The target was a protein from Bacillales known as group-specific protein. Its binding site combined helices, strands and loops, with exposed hydrophobic side chains lying among polar and charged ones.

Target sequence: MFDPTIFENLKVGFENYVYDLDNLSKEVEVVDRQDILDMAVMERKFSITFHLSLLEAVKAEIVLKSSVKDLAAEILESPDGKPGCSLFIYFYKQVHQVEEECKTIQALVEKIWDQEKKPIQTLSFVHDQKPVVFENRIEVSFNRQINEEQMGDIPELIDYVLHTLEQLHKV

The starting design was a 66-residue minibinder with three helices: NPDDNGPNSPAQRERSRRSVAIQFRGMAAYLERMLAAGGEALPAVGLTVDVAEPLLRRQQEPLARM

Structure prediction before any mutation:
């Protein structure tokens, strides 16, 4: 019989490390957590959102996703399958001078993460809000899925997230 | 005990097995309906009939044996 652990072990790895930063070292404050099964697309999603302590203006969200296809690859031990989970990192920051700030943010995030996929910035605003303030969602994504082989990389990954939060606050 | 809460601890592996069993039970009715309809909806969730059928069969085993 199978023993599918990839999503749960990665989730616990991220969750434990982030909560230790919150509870033990007081470096961050967790403000949201989701663990969702989307039955419409048969996808499991874990999400944890936090900011640096006392610096709540910029938030980070770590998202881990597992599709039913990913789970099937793990459970059925397919010869061609390399089971894993999809990882996404989001940052949320308000921007006022859109052209200048988004350009600065793009260069900053590209330099820190140096991924083949470039960061994607999605701006939104509340109609009729004065002054107009844009909410910028900054997406960092990765070319390939992760599995339990990357468990040891979680601390370094989160250090990159913390560094990105620090730098984004300066913009 | 910190080892009881680690990613690969015996306690965490048991929690993971039960979580997967609950997840599959929730999906089983949808998979059964998709297969009964000929499997045309399976590509929308990234599956084929030859993957969905054995996956559903694995879900039907007793929880205690997962």
């Amino acid at each position: 019989m199978f023993d599918p652990t990839i999503f749960e072990n990665l989730k616990v790895g991220f969750e434990n490390y982030v909560y230790d930063l919150d509870n033990l070292s007081k470096e961050v404050e967790v403000v949201d957590r989701q663990d969702i099964l989307d039955m419409a697309v048969m996808e499991r999603k874990f999400s944890i959102t936090f900011h640096l302590s006392l610096l709540e203006a910029v938030k980070a969200e770590i998202v881990l996703k597992s599709s039913v296809k990913d789970l099937a690859a793990e459970i059925l031990e397919s010869p061609d399958g390399k089971p894993g989970c999809s990882l996404f990192i989001y940052f949320y920051k308000q921007v006022h001078q859109v052209e200048e700030e988004c350009k600065t943010i793009q260069a900053l995030v590209e330099k820190i993460w140096d991924q083949e996929k470039k960061p994607i910035q999605t701006l939104s605003f509340v109609h009729d809000q004065k002054p107009v303030v844009f909410e910028n969602r900054i997406e960092v994504s990765f070319n390939r899925q992760i599995n339990e082989e990357q468990m040891g990389d979680i601390p370094e990954l989160i250090d990159y997230v913390l560094h990105t939060l620090e730098q984004l606050h300066k913009v | 005990n910190p080892d009881d809460n680690g990613p690969n601890s015996p306690a965490q592996r048991e929690r993971s097995r039960r979580s997967v069993a609950i997840q599959f039970r929730g999906m089983a009715a949808y998979l059964e309906r998709m297969l009964a309809a000929g499997g045309e909806a399976l590509p929308a969730v990234g599956l084929t009939v030859d993957v969905a059928e054995p996956l559903l069969r694995r879900q039907q085993e007793p929880l205690a044996r997962m």

The binder's first helix ran from the target's N-terminal region, around F2, E8 and V12, to a target loop carrying M39 and M42. Its second helix and the following loop met target V68, and its third helix lay against target A72, I75 and L76. All structures and binding outcomes here are computed predictions, not measurements.

The first variant changed L to Q at binder position 55, and its predicted interaction with the target suffered. This third-helix leucine had rested against target A72 and I75. With glutamine, the binder could not be placed reliably, plausibly because a polar amide is a poor partner for those nonpolar side chains.

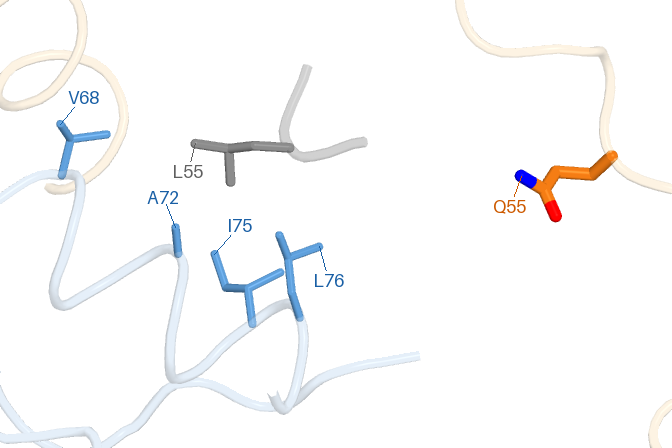
L to Q at position 55 near target A72, I75 and L76, with the old side chain gray, the new one orange and target residues blue. Dashes in these pictures mark polar contacts in a single prediction; the text follows the consensus of the predictions, so the two can differ.

Next came L to Y at position 47 with R to W at position 58, a pair I'd call a predicted loser for binding. Binder L47 had touched target V68 and K69, while binder R58 had contacted target F2 and I75 and hydrogen-bonded to the I75 backbone. No dependable bound arrangement emerged, and either bulky ring could have been responsible.

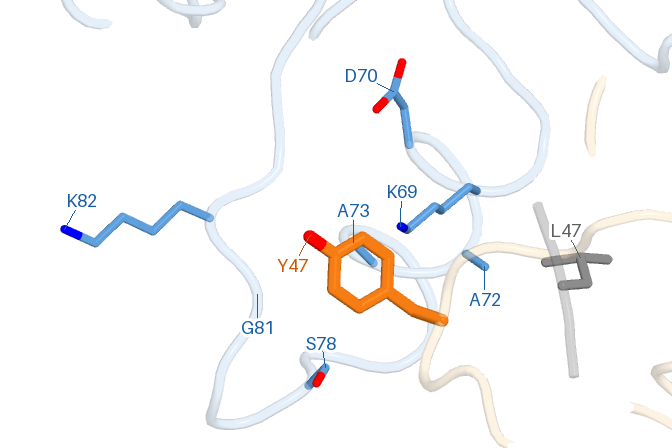
L to Y at position 47, with target K69, D70, A72 and A73.

Changing Y to Q at position 30 rendered the binder far more potent in predicted binding than the starting design. The first-helix tyrosine had leaned on target M39 and M42. Glutamine kept the M42 contact and hydrogen-bonded to the backbone of target M39 and A40, suggesting that this loop suited a polar partner.

Elsewhere, binder M27 picked up target L37, while binder R13 lost its salt bridge to target D3 and binder L47 left target K69. This variant became the current lead.

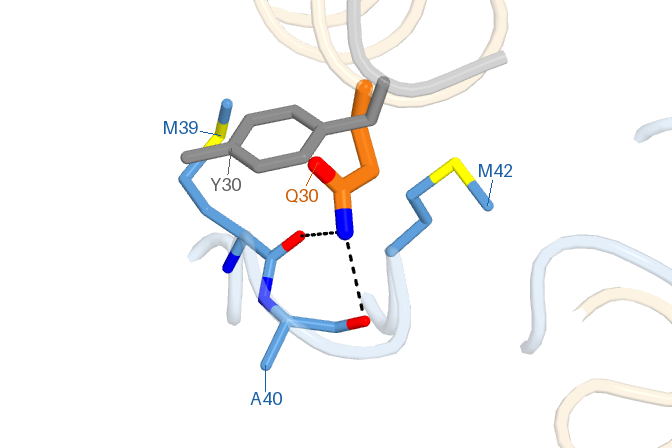
Y to Q at position 30, beside target M39, A40 and M42.

For the variant adding Q to E at position 12 and Q to H at position 23, both in the first helix, computed affinity declined sharply. Glutamate gave up the contact with target V12. Histidine still touched target L37 and R44 but lacked glutamine's hydrogen bond to R44, and binder M27 lost target L37. Either edit could have driven the decline.

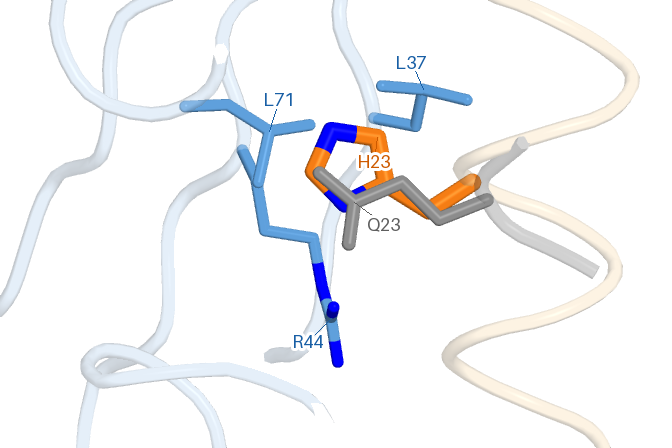
Q to H at position 23, with target L37, R44 and L71.

Together, M to V at position 27 and P to R at position 62 left the design a much stronger predicted binder. In the first helix, methionine had reached target L37, M42, V68 and L71, and the compact valine kept M42 and L71. In the third, proline had made no lasting contact, whereas arginine hydrogen-bonded to the backbone of target D3.

Binder S16 and Q23 lost their packing against target P4 and L37, respectively. A neater fit, the new bond or removing a proline from a helix might each have helped, but neither edit was tested alone. Both joined Q30 in the current lead.

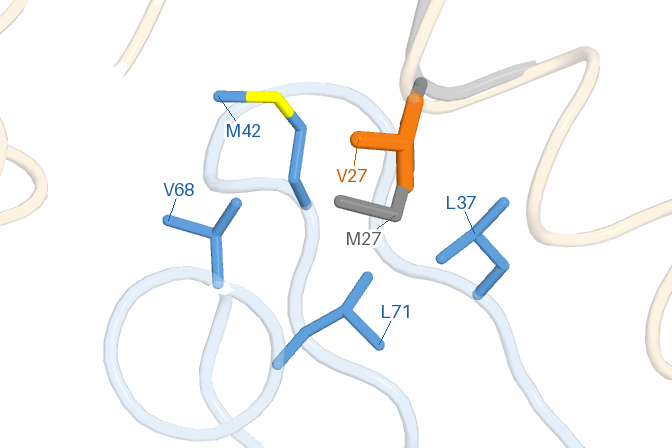
M to V at position 27, among target L37, M42, V68 and L71.

With D to S at binder position 3, binding was expected to stay about level with the current lead. Neither side chain made steady contact with the target from this N-terminal loop, so the lost charge probably mattered little. The edit was not kept.

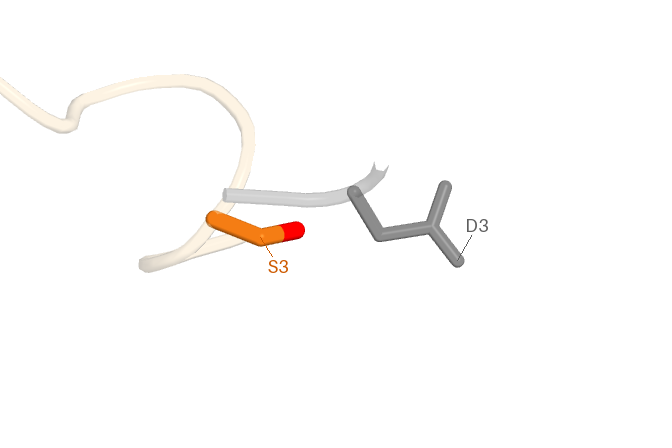
D to S at binder position 3, with no target residue close enough to draw.

The modelled interaction suffered badly with L to A at position 47. Leucine had reached from its loop to target V68, and the alanine variant had no convincing placement on the target. A lone methyl group was probably too short to maintain that hydrophobic contact.

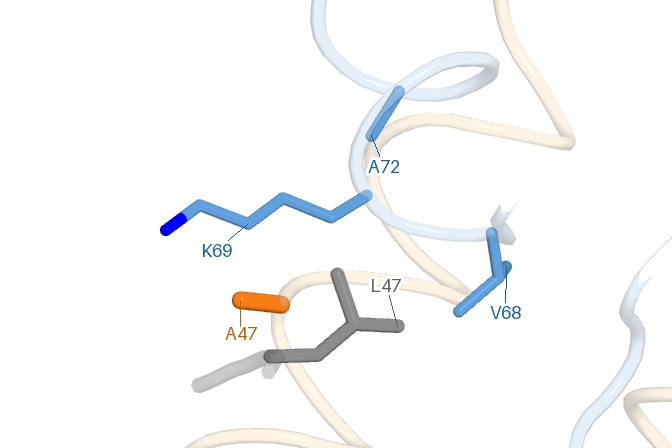
L to A at position 47, near target V68, K69 and A72.

I'd call R to L at position 17 a heavy loser for predicted binding. The first-helix arginine had lain against target F2, and with leucine the binder's position became uncertain. Although leucine is more hydrophobic, its short, branched shape may have been a poor substitute for arginine's long reach and flat, polar tip.

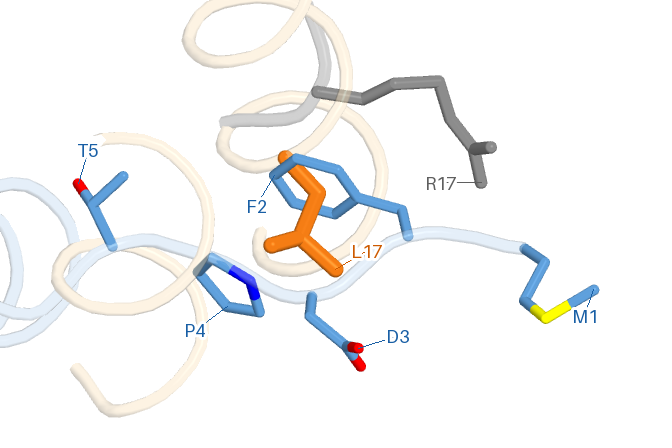
R to L at position 17, alongside target M1 through T5.

Combining F to W at position 24 with L to K at position 55 rendered the binder far less potent in the prediction. Binder F24 had contacted target T5, L71 and I75, and binder L55 had contacted target A72 and I75. The resulting complex was too uncertain to interpret. Placing a charge on that nonpolar patch may have hurt, in line with the earlier glutamine at 55, but tryptophan's bulk could also have contributed.

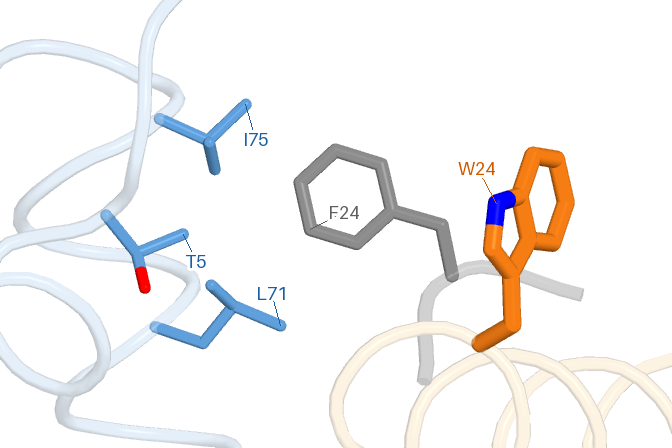
F to W at position 24, with target T5, L71 and I75.

For L to M at position 47 with V to Y at position 51, predicted affinity fell steeply. Binder L47 had sat against target V68, while V51, in the binder's third helix, only grazed target A72 and L76. No trustworthy binding geometry was found. Methionine's flexibility or crowding by tyrosine could explain this, but their effects could not be separated.

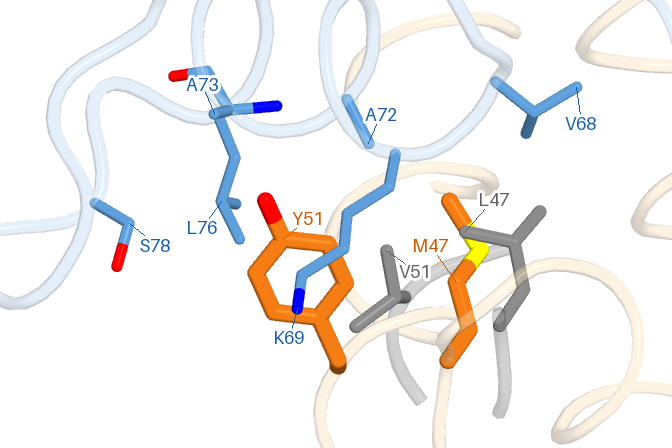
L to M at position 47 and V to Y at position 51, near target V68, K69, A72 and L76.

R to Y at position 17 left the design about as good a predicted binder, and the current lead stayed in place. Tyrosine lay against target F2, as arginine had. A positive charge therefore seemed unnecessary here. Both residues offer a flat group and a polar end, which leucine lacks.

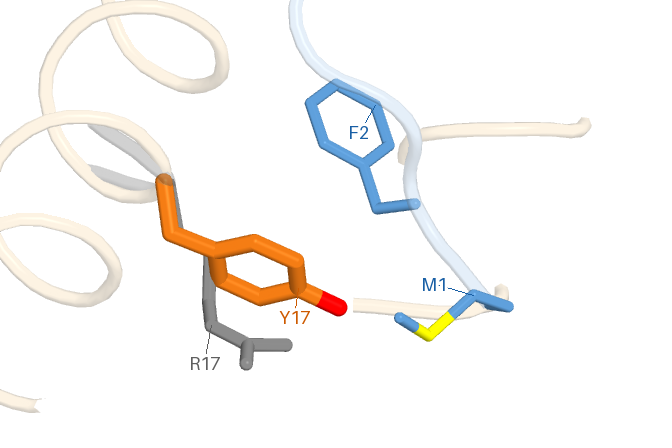
R to Y at position 17, beside target M1 and F2.

With S to R at position 16 and R to I at position 62, binding was expected to decrease. The first-helix serine had touched target F2 and E8 and hydrogen-bonded to E8. Its arginine replacement met target P4 and V12 instead, forming no salt bridge with E8. Isoleucine at 62 traded the backbone bond to target D3 for contact with target I75.

Binder Q12 also lost target V12, and binder R58 lost its bond to the target I75 backbone. The missing hydrogen bonds offer a plausible explanation, though neither edit can be singled out.

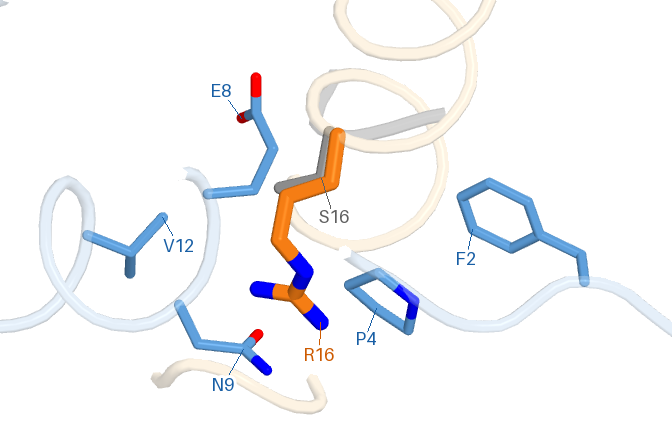
S to R at position 16, with target F2, P4, E8 and V12.

The computed interaction was essentially unaffected by P to A at position 7. Both residues only brushed target V12 and N16 from the binder's N-terminal loop, suggesting that proline's rigidity contributed little there. The edit was not carried forward.

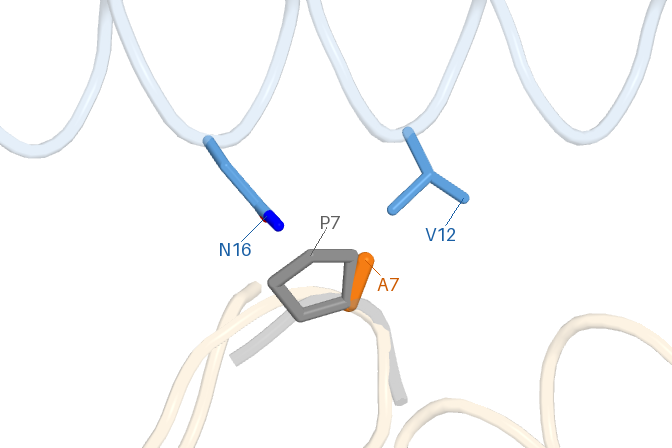
P to A at position 7, near target V12 and N16.

I'd call Q to L at position 59 a winner for predicted binding. The third-helix glutamine had only skimmed target L71, whereas leucine settled against target I75. Extra hydrophobic cover on this target helix apparently outweighed the contacts lost between binder V20 and target T5 and between binder F24 and target L71. The edit joined the current lead.

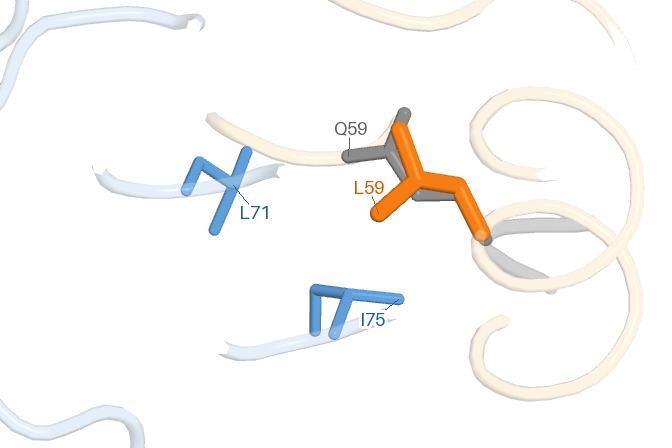
Q to L at position 59, with target L71 and I75.

G to S at position 46 made the binder less potent in modelled binding. Either loop residue scarcely reached target K69, and binder M34 and V45 actually gained contact with target M42, so the contacts did not explain the drop. Glycine may have allowed a backbone turn that is harder for serine to adopt.

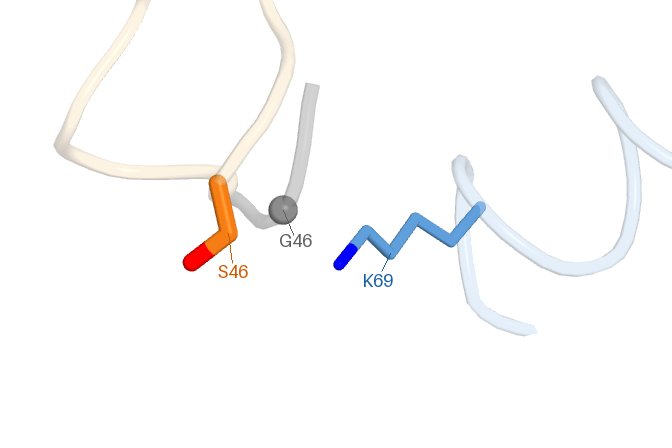
G to S at position 46, next to target K69.

For F to L at position 24, predicted affinity held roughly steady. In the current lead this first-helix phenylalanine touched target T5, and leucine touched target L71 instead. An aromatic ring thus appeared dispensable when another hydrophobic side chain took its place. Phenylalanine was retained.

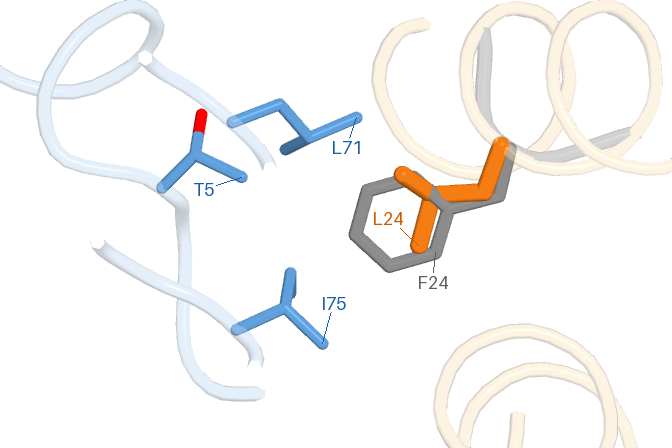
F to L at position 24, among target T5, L71 and I75.

G to S at position 6 left the design about an equally good binder by prediction. Both loop residues made only glancing contact with target N16. Binder N5 gained a backbone hydrogen bond to that same residue without evident benefit, and the current lead stood.

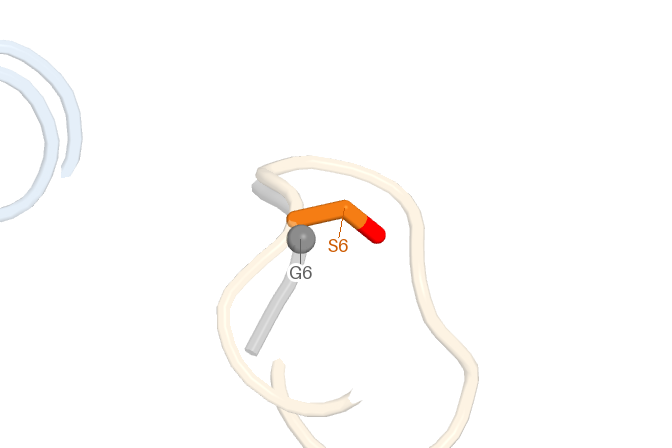
G to S at position 6, with no target residue drawn.

The best design overall carried M to V at position 27, Y to Q at position 30, Q to L at position 59 and P to R at position 62. It was predicted to bind far better than the start, with a confidently modelled interface.

Final sequence: NPDDNGPNSPAQRERSRRSVAIQFRGVAAQLERMLAAGGEALPAVGLTVDVAEPLLRRLQERLARM

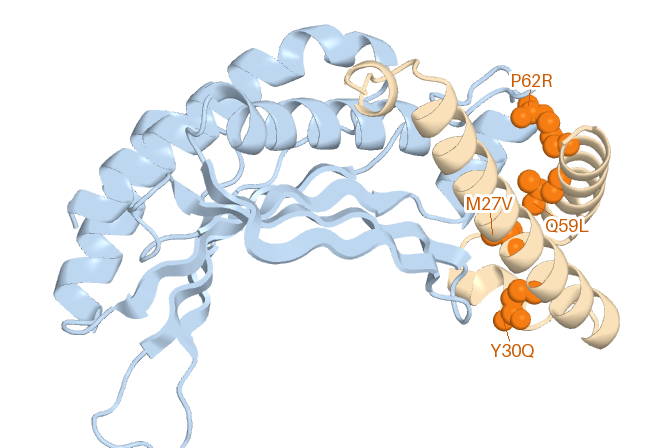
The whole final complex, with the target pale blue, the binder pale orange and side chains that differ from the start as orange spheres.

The predictions favored hydrophobic cover along the target's V68 to L76 stretch, supplied by binder V45, P54 and leucines at 47, 55 and 59. Binder V27 and L31 covered target M42, and position 24 accepted phenylalanine or leucine. Against target F2, binder position 17 did best with a long side chain bearing a flat group, either arginine or tyrosine.

They also favored well-placed hydrogen bonds, most clearly from glutamine at binder position 30 to the target backbone at M39. Binder S16, Q23 and R58 bonded to target E8, R44 and the I75 backbone, respectively, although each was only edited as part of a pair. Arginine at 62 also arrived in a pair, and its bond to target D3 was not among the final contacts, so its own value remained uncertain.

Binder positions 3, 6 and 7 tolerated the edits tried. The changes to avoid, on the evidence of single-edit predictions, were shrinking L47 to alanine, making L55 polar, putting leucine at 17 and replacing G46 with serine.